# Residue replacements in a minibinder for peptide-methionine (S)-S-oxide reductase

The target is a eukaryotic peptide-methionine (S)-S-oxide reductase.

Target sequence: MSDNSNLATFAGGCFWGVEHYFKKEFGSKLLKTSTGYANGNTDKPSYREVCSGSSGYAEAVQLAFDPSKVSYEQLVTFFWRIHDPTTLNRQGNDVGTQYRSGVYYHTDEQRQVAEKVKEQVQKHFKNPITTEIVPFKNYFKAEDYHQDYLSNNPGGYCNHGFKW

Starting binder sequence: GRYALARINPDQEEETAEDVLLFLEHVLKHAGALVSARTGYDPKKGYYAVYELKPGADPAAILELLQRGAERVPADVEDIDLDVEIIDRN

This is the structural model for those sequences.
Amino acid sequence: MSDNSNLATFAGGCFWGVEHYFKKEFGSKLLKTSTGYANGNTDKPSYREVCSGSSGYAEAVQLAFDPSKVSYEQLVTFFWRIHDPTTLNRQGNDVGTQYRSGVYYHTDEQRQVAEKVKEQVQKHFKNPITTEIVPFKNYFKAEDYHQDYLSNNPGGYCNHGFKW
Amino acid sequence: GRYALARINPDQEEETAEDVLLFLEHVLKHAGALVSARTGYDPKKGYYAVYELKPGADPAAILELLQRGAERVPADVEDIDLDVEIIDRN
Repeated sequence: MSDNSNLATFAGGCFWGVEHYFKKEFGSKLLKTSTGYANGNTDKPSYREVCSGSSGYAEAVQLAFDPSKVSYEQLVTFFWRIHDPTTLNRQGNDVGTQYRSGVYYHTDEQRQVAEKVKEQVQKHFKNPITTEIVPFKNYFKAEDYHQDYLSNNPGGYCNHGFKW
Repeated sequence: GRYALARINPDQEEETAEDVLLFLEHVLKHAGALVSARTGYDPKKGYYAVYELKPGADPAAILELLQRGAERVPADVEDIDLDVEIIDRN
């Protein structure tokens, strides 16, 4: 993707669930989705390295979207709807820095939209939203067996869902 | 107790094998079925993981889940021979 304004990168806990919900909700409005590792400190991280917590990577989903079909505002609003953004370095029973909540913005407009939506959706949560809203740094697509996990494993458990 | 076993050929790259065994561990954790996991290596038997399952886990459903997860690994990982099974111990 050569146009960064048409990319969105979100971390909301286990990327199997995050990918599942985005694909289910937006379907054909998304040009491409993948699961991967975002905003970390090493080159070419492996799943083991990410899960150790030593590499700084978050499990994340990266989306290529058609802005004529869906807005970044719609995507980031949905992101905060499908996970608990009030915990630090965890999502439910998944504990570790790789499961942190993050919006990794590709443009300053995306940052501004994310901050606005955060203020709007805070009312749905008793505790403060702790999602980091920081610049996109890097992203490495996860191994192919991680892609489309819940579509390929329909009996699989998912702790994501509508929080509001 | 009830367990699941995964085995990978002994000549596989260590980091690759460990990634796959960790992936299967998380398949079970995400299903709410995992109590604990231990891994090891034997030059003749290969890389292995023993996953302790919760007492209420349905072994047929867990085996199906593991087999579906494992089925995609050979397309992504060259020269891997991966086997999964359920072991029922007293």

All structures and binding outcomes here are computed predictions, not experimental measurements.

## Helix 1 and the target's W16 and Y47

Trial 1, H26R+A60D, leaves predicted binding essentially unchanged, and the starting design remains the incumbent. Binder H26 lies against target Y47 and C51, hydrogen-bonding to the tyrosine. The longer arginine keeps that bond, rests instead on target C14, F15 and W16, and forms a salt bridge with target E59. Binder position 60, in helix 2, has no lasting contact in either form.

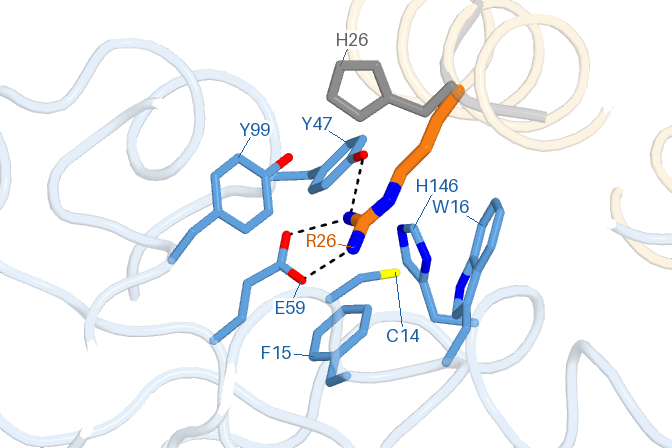
H26R near target C14, F15, W16, Y47 and E59, with the old side chain gray, the new one orange and target residues blue. Each close-up shows one of several predicted models, with close polar atoms joined by dashes; the text follows the consensus of the predictions, so the two can differ.

In trial 2, A31D+L65I+V73E, predicted binding is much weaker, and the set is dropped. No reliable bound structure emerges. In the incumbent, binder A31 and L65 only graze the target, while V73 in helix 2 rests on target Y145. A carboxylate may be poorly suited to that ring and the neighboring acidic residues, although V73E is not tested alone.

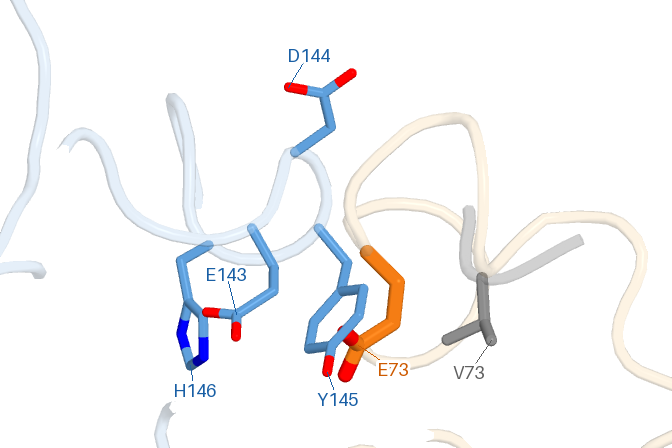
V73E, overlaid on the incumbent's pose, beside target E143, D144, Y145 and H146.

With H26D+H30A+G56P in trial 3, predicted binding is greatly reduced, leaving the docking uncertain and the incumbent in place. Binder H30 lies against target C14 and W16 and hydrogen-bonds to the backbone of target Y157. Alanine can supply neither the ring nor the side-chain bond, and aspartate at 26 puts a short, charged group by target Y47 and C51. Binder loop residue G56 has no persistent contact, though proline could strain the fold.

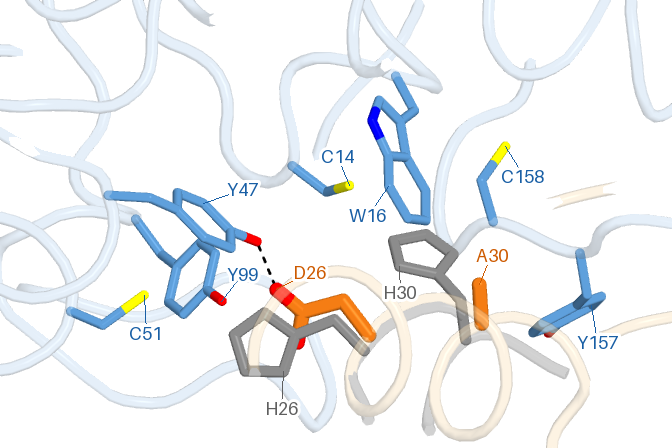
H26D+H30A with target C14, W16, Y47, C51 and Y157.

Trial 4, Q12M+D19S+H26R, makes predicted binding much stronger and becomes the incumbent. Binder S19 keeps the hydrogen bond that D19 makes to the backbone of target R48. It gives up contact with target Y47 but removes a negative charge close to target E143. Binder R26 now lies along target C14 and W16 and pairs with target D94, while loop position 12 stays out of contact. Binder E14 and E15 also engage target R48. Since H26R brings no gain in trial 1, relief of repulsion at 19 is a plausible contributor, but it is not isolated.

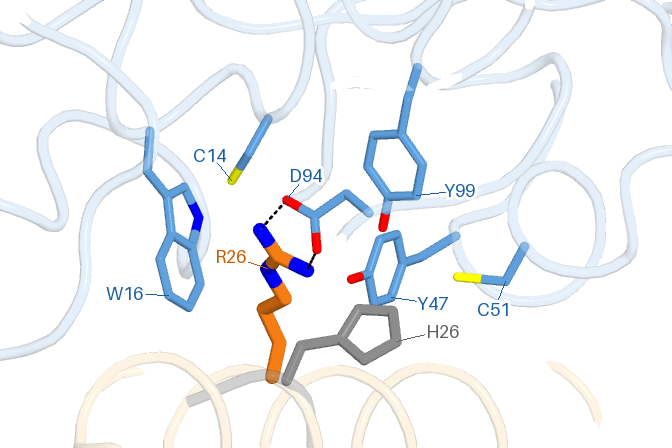
H26R with target C14, W16, Y47, C51, D94 and Y99.

For S19T+F23W+H30N, trial 5, predicted binding is sharply reduced, with no dependable complex, and nothing is retained. Binder F23 sits among target W16, Y47, Y145, H146 and Y149, an aromatic pocket that may be too tight for tryptophan. Asparagine at 30 offers less surface than histidine to target W16 and L150, and the added methyl at 19 could disturb the bond to the target R48 backbone.

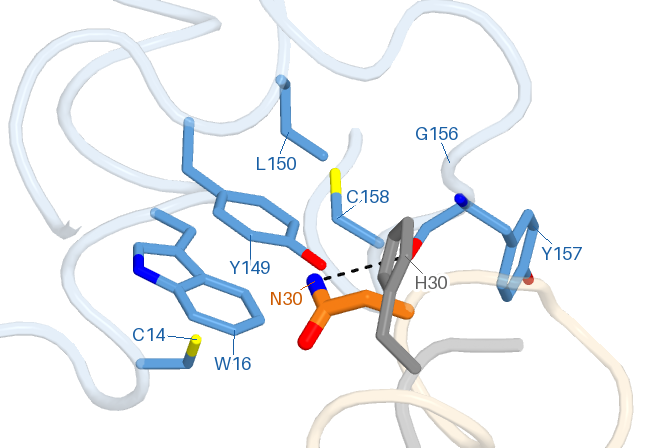
H30N with target W16, Y149, L150, G156 and Y157.

## The binder's strand and loops

Trial 6, Y41V+A57V, improves predicted binding, and both replacements carry forward. Neither binder position, 41 in strand 2 or 57 in a loop, holds a contact before or after. Elsewhere, binder D76 settles against target D144 and hydrogen-bonds to its backbone despite their like charges, while binder E14 loses its salt bridge to target R48. The contacts do not clearly explain the gain, which may arise through the binder's fold.

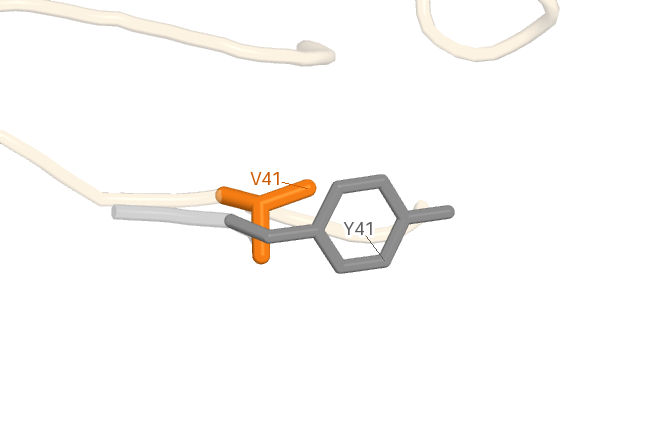
Y41V, with no target residue near enough to show.

Predicted binding is about the same with N9Q+K44E+E78A in trial 7, so the incumbent stands. All three are binder loop positions without lasting contacts in either version. Hydrogen bonds from binder R68 and D76 to the backbone of target N152 and D144, respectively, disappear, suggesting that these bonds are not individually essential.

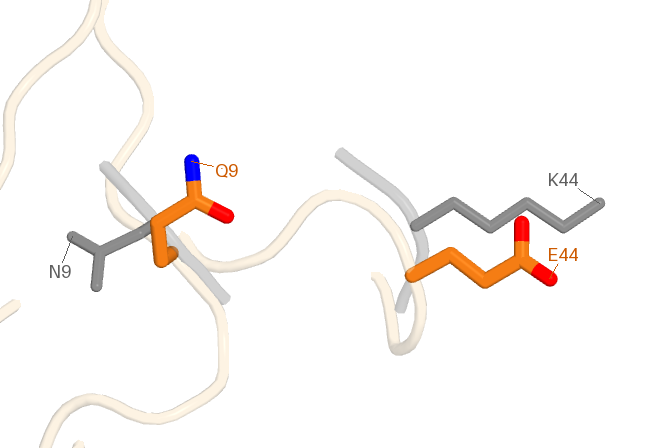
N9Q+K44E, with no target residue in range.

## Position 23 and the aromatic pocket

Trial 8, E15P+F23L+R26M, yields far weaker predicted binding and is discarded, as the binder cannot be placed with confidence. Binder E15 hydrogen-bonds to target S46 and pairs with target R48; proline can do neither and may distort helix 1. Leucine at 23 lacks a ring for the aromatic pocket. Methionine at 26 cannot reproduce arginine's salt bridge to target D94 or its hydrogen bond to target Y99.

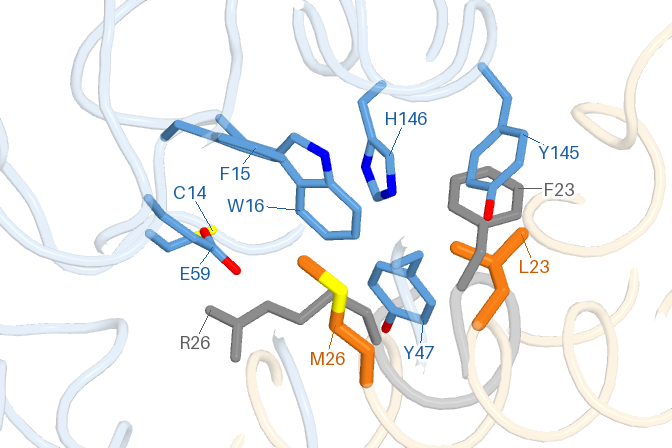
F23L+R26M with target C14, W16, Y47, Y145 and H146.

In trial 9, E18K+F23W greatly reduces predicted binding and is not kept. Again the bound arrangement is unresolved. Binder E18 forms a salt bridge with target R48, so lysine would turn an attraction into a repulsion. Tryptophan may also crowd the pocket, as proposed for trial 5, but the two effects cannot be separated.

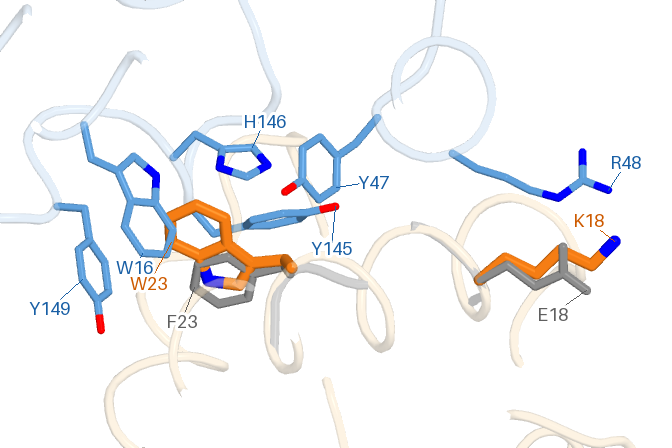
E18K+F23W, overlaid on the incumbent's pose, with target W16, Y47, R48, Y145 and Y149.

After F23S+R26G+R72K in trial 10, predicted binding is much weaker, no credible complex forms, and the incumbent stays. Serine would leave the aromatic pocket largely empty, while glycine removes the side chain at 26 and tends to loosen a helix. In helix 2, binder R72 lies on target Y145 and Y149 and hydrogen-bonds to the backbone of target Y145 and Q147. Lysine preserves its charge but lacks the flat guanidinium group that suits both roles.

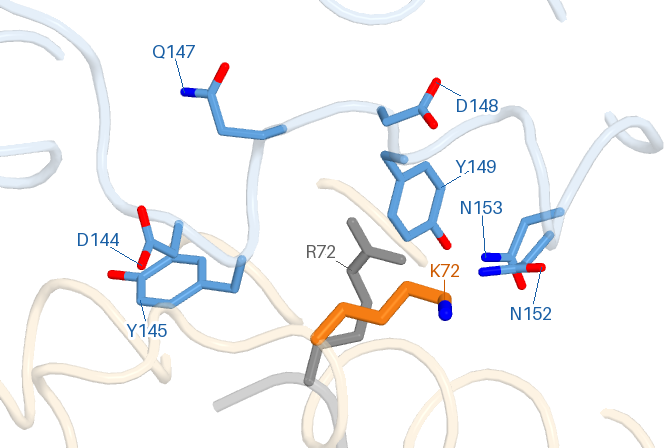
R72K, overlaid on the incumbent's pose, with target Y145, Q147 and Y149.

## Helix 2 and the target's D144 to N153 segment

Trial 11, R26K+G69F+R72P, reduces predicted binding and is set aside. Binder K26 still touches target C14 and W16, but pairs with target E59 instead of D94 and lacks the bond to target Y99. Binder F69 merely brushes target Y149 and N153, where glycine has no lasting contact. Proline at 72 loses all of arginine's contacts, and binder V73 leaves target Y145, consistent with a disturbed helix 2.

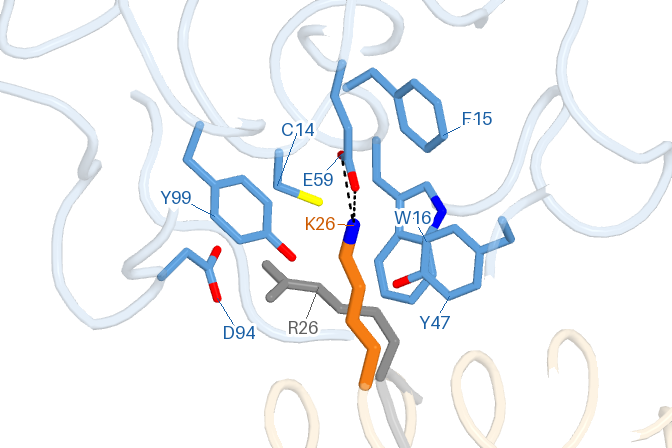
R26K with target C14, W16, E59, D94 and Y99.

Predicted binding is weaker with E15D+R72I in trial 12, and neither replacement is adopted. Binder D15 preserves the hydrogen bond to target S46 and the salt bridge to target R48. Binder I72 still touches target Y145 but loses Y149 and the backbone hydrogen bonds, which makes it the likelier cause. Binder R26 also switches from target D94 to E59, so the changes extend to helix 1.

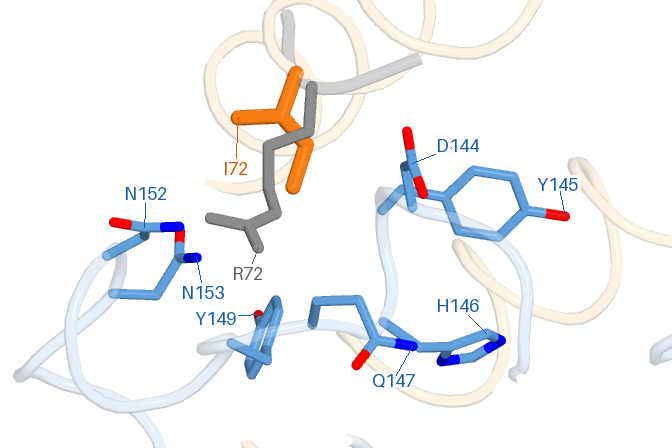
R72I with target Y145, Q147 and Y149.

Trial 13, R26K+R68E, lowers predicted binding substantially, and the incumbent is retained. Binder K26 touches target W16 and pairs with E59, leaving C14, D94 and Y99. Glutamate at 68 loses arginine's hydrogen bond to the target N152 backbone, and binder D76 separates from target D144. Similar bond losses are tolerated in trial 7, so the lysine or the added negative charge on helix 2 may matter more.

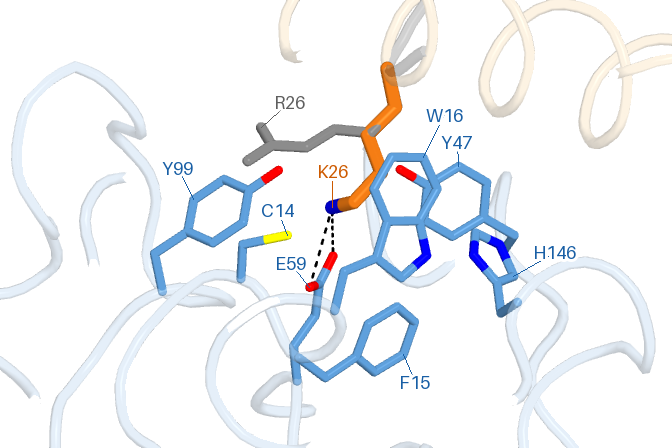
R26K with target C14, W16, Y47, E59 and Y99.

## Helix 1 from the target's R48 to Y157

With E18L+R26K+H30N in trial 14, predicted binding is greatly reduced and the variant, whose placement is unreliable, is dropped. Leucine at 18 cannot form the salt bridge with target R48, and lysine at 26 misses target D94 in trials 11 and 13. Binder H30 rests on target W16, L150 and Y157 and bonds to the Y157 backbone, a fit that the smaller asparagine may not match.

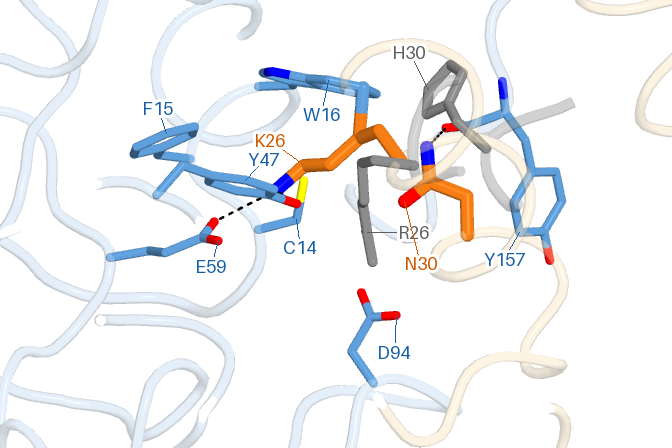
R26K+H30N with target C14, W16, E59, D94 and Y157.

Trial 15, E18Y+R26N, gives weaker predicted binding and leaves the incumbent in place. Binder Y18 still lies against target R48, but without a salt bridge. Binder N26 touches target W16 and hydrogen-bonds to Y47, losing C14, D94 and Y99. Binder E14 picks up a salt bridge to target R48 and binder H30 bonds to target D94, but these apparently do not compensate, and H30 loses its side-chain bond to target Y157.

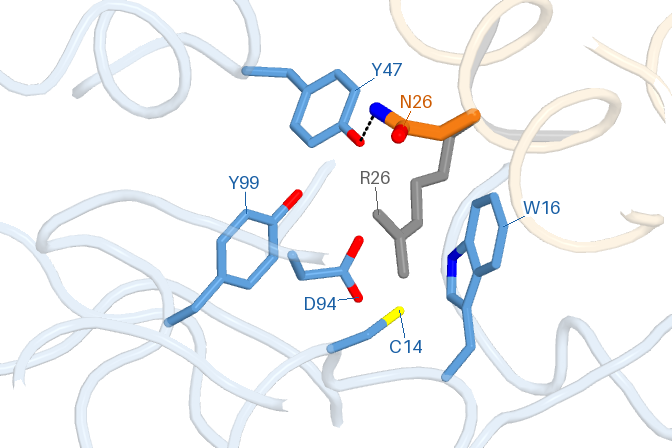
R26N with target C14, W16, Y47, D94 and Y99.

For E18Y+S19Y+F23I in trial 16, predicted binding is far weaker, without a well-defined complex, and the set is rejected. E18Y is compatible with docking in trial 15, which points toward the other replacements. Tyrosine at 19 may be too bulky where serine approaches the target R48 backbone, and branched isoleucine at 23 probably fits the aromatic pocket poorly.

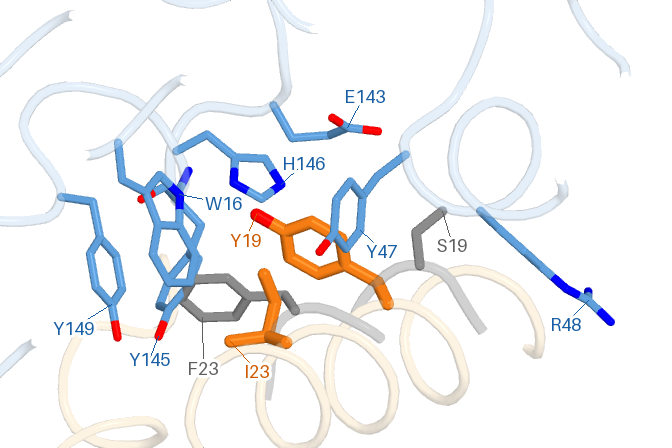
S19Y+F23I with target W16, Y47, R48, E143 and Y145.

## Binder loops and the end of helix 2

In trial 17, E13D+P74E+E78A, predicted binding is improved, and the variant becomes the incumbent. Binder loop positions 13 and 78 and helix 2 position 74 have no persistent contacts before or after. However, binder D76 gains a hydrogen bond to the target Y145 backbone, and binder V77 comes to rest on that residue. Removing the proline may let the helix end settle closer, though no replacement is isolated.

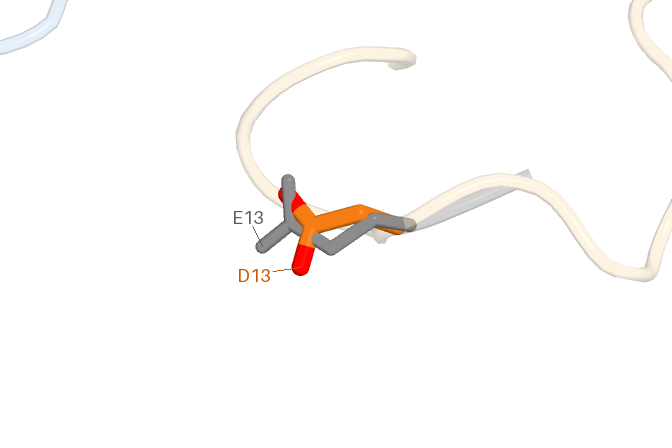
E13D, with no target residue close enough to show.

## The interface as a whole

The trial 17 design is the best overall, with a confidently modelled interface and much stronger predicted binding than the start. It carries Q12M+E13D+D19S+H26R+Y41V+A57V+P74E+E78A.

Final binder sequence: GRYALARINPDMDEETAESVLLFLERVLKHAGALVSARTGVDPKKGYYAVYELKPGVDPAAILELLQRGAERVEADVADIDLDVEIIDRN

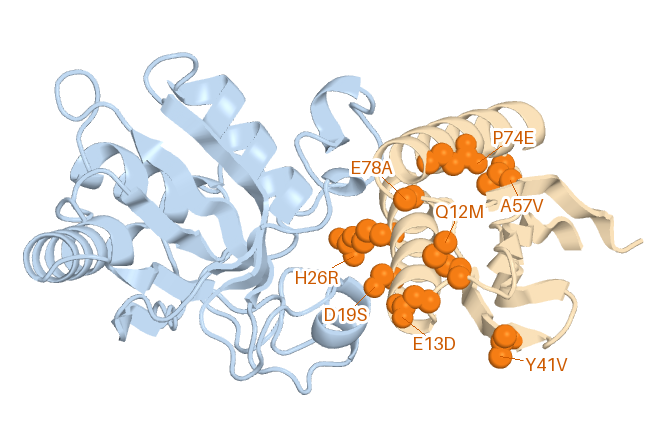
The final complex, with the target pale blue, the binder pale orange and side chains that differ from the start as orange spheres.

On helix 1, the predictions favor phenylalanine at 23 in the target's aromatic pocket, flanked by hydrophobic V20, L22 and V27. They favor arginine at 26, reaching past target C14 and W16 to D94, and histidine at 30, against target W16 and Y157. Near target R48, the preferred pattern is acidic residues at binder 15 and 18 with a small, neutral hydrogen-bonding residue at 19.

On helix 2, they favor arginine at 72, which combines contact with target Y145 and Y149 with backbone hydrogen bonds, along with arginine at 68 and valine at 73. Binder D76 and V77 complete the contact around target Y145. Positions without direct contacts also merit exploration, since replacements there improve predicted binding.

The predictions argue against replacing binder F23 or H30, shortening R26 or R72, putting a positive charge at 18 or bulk at 19, and introducing acids at 68 or 73. Because every trial combines replacements, these preferences are inferences, best supported at repeatedly varied positions such as 23, 26, 30 and 72.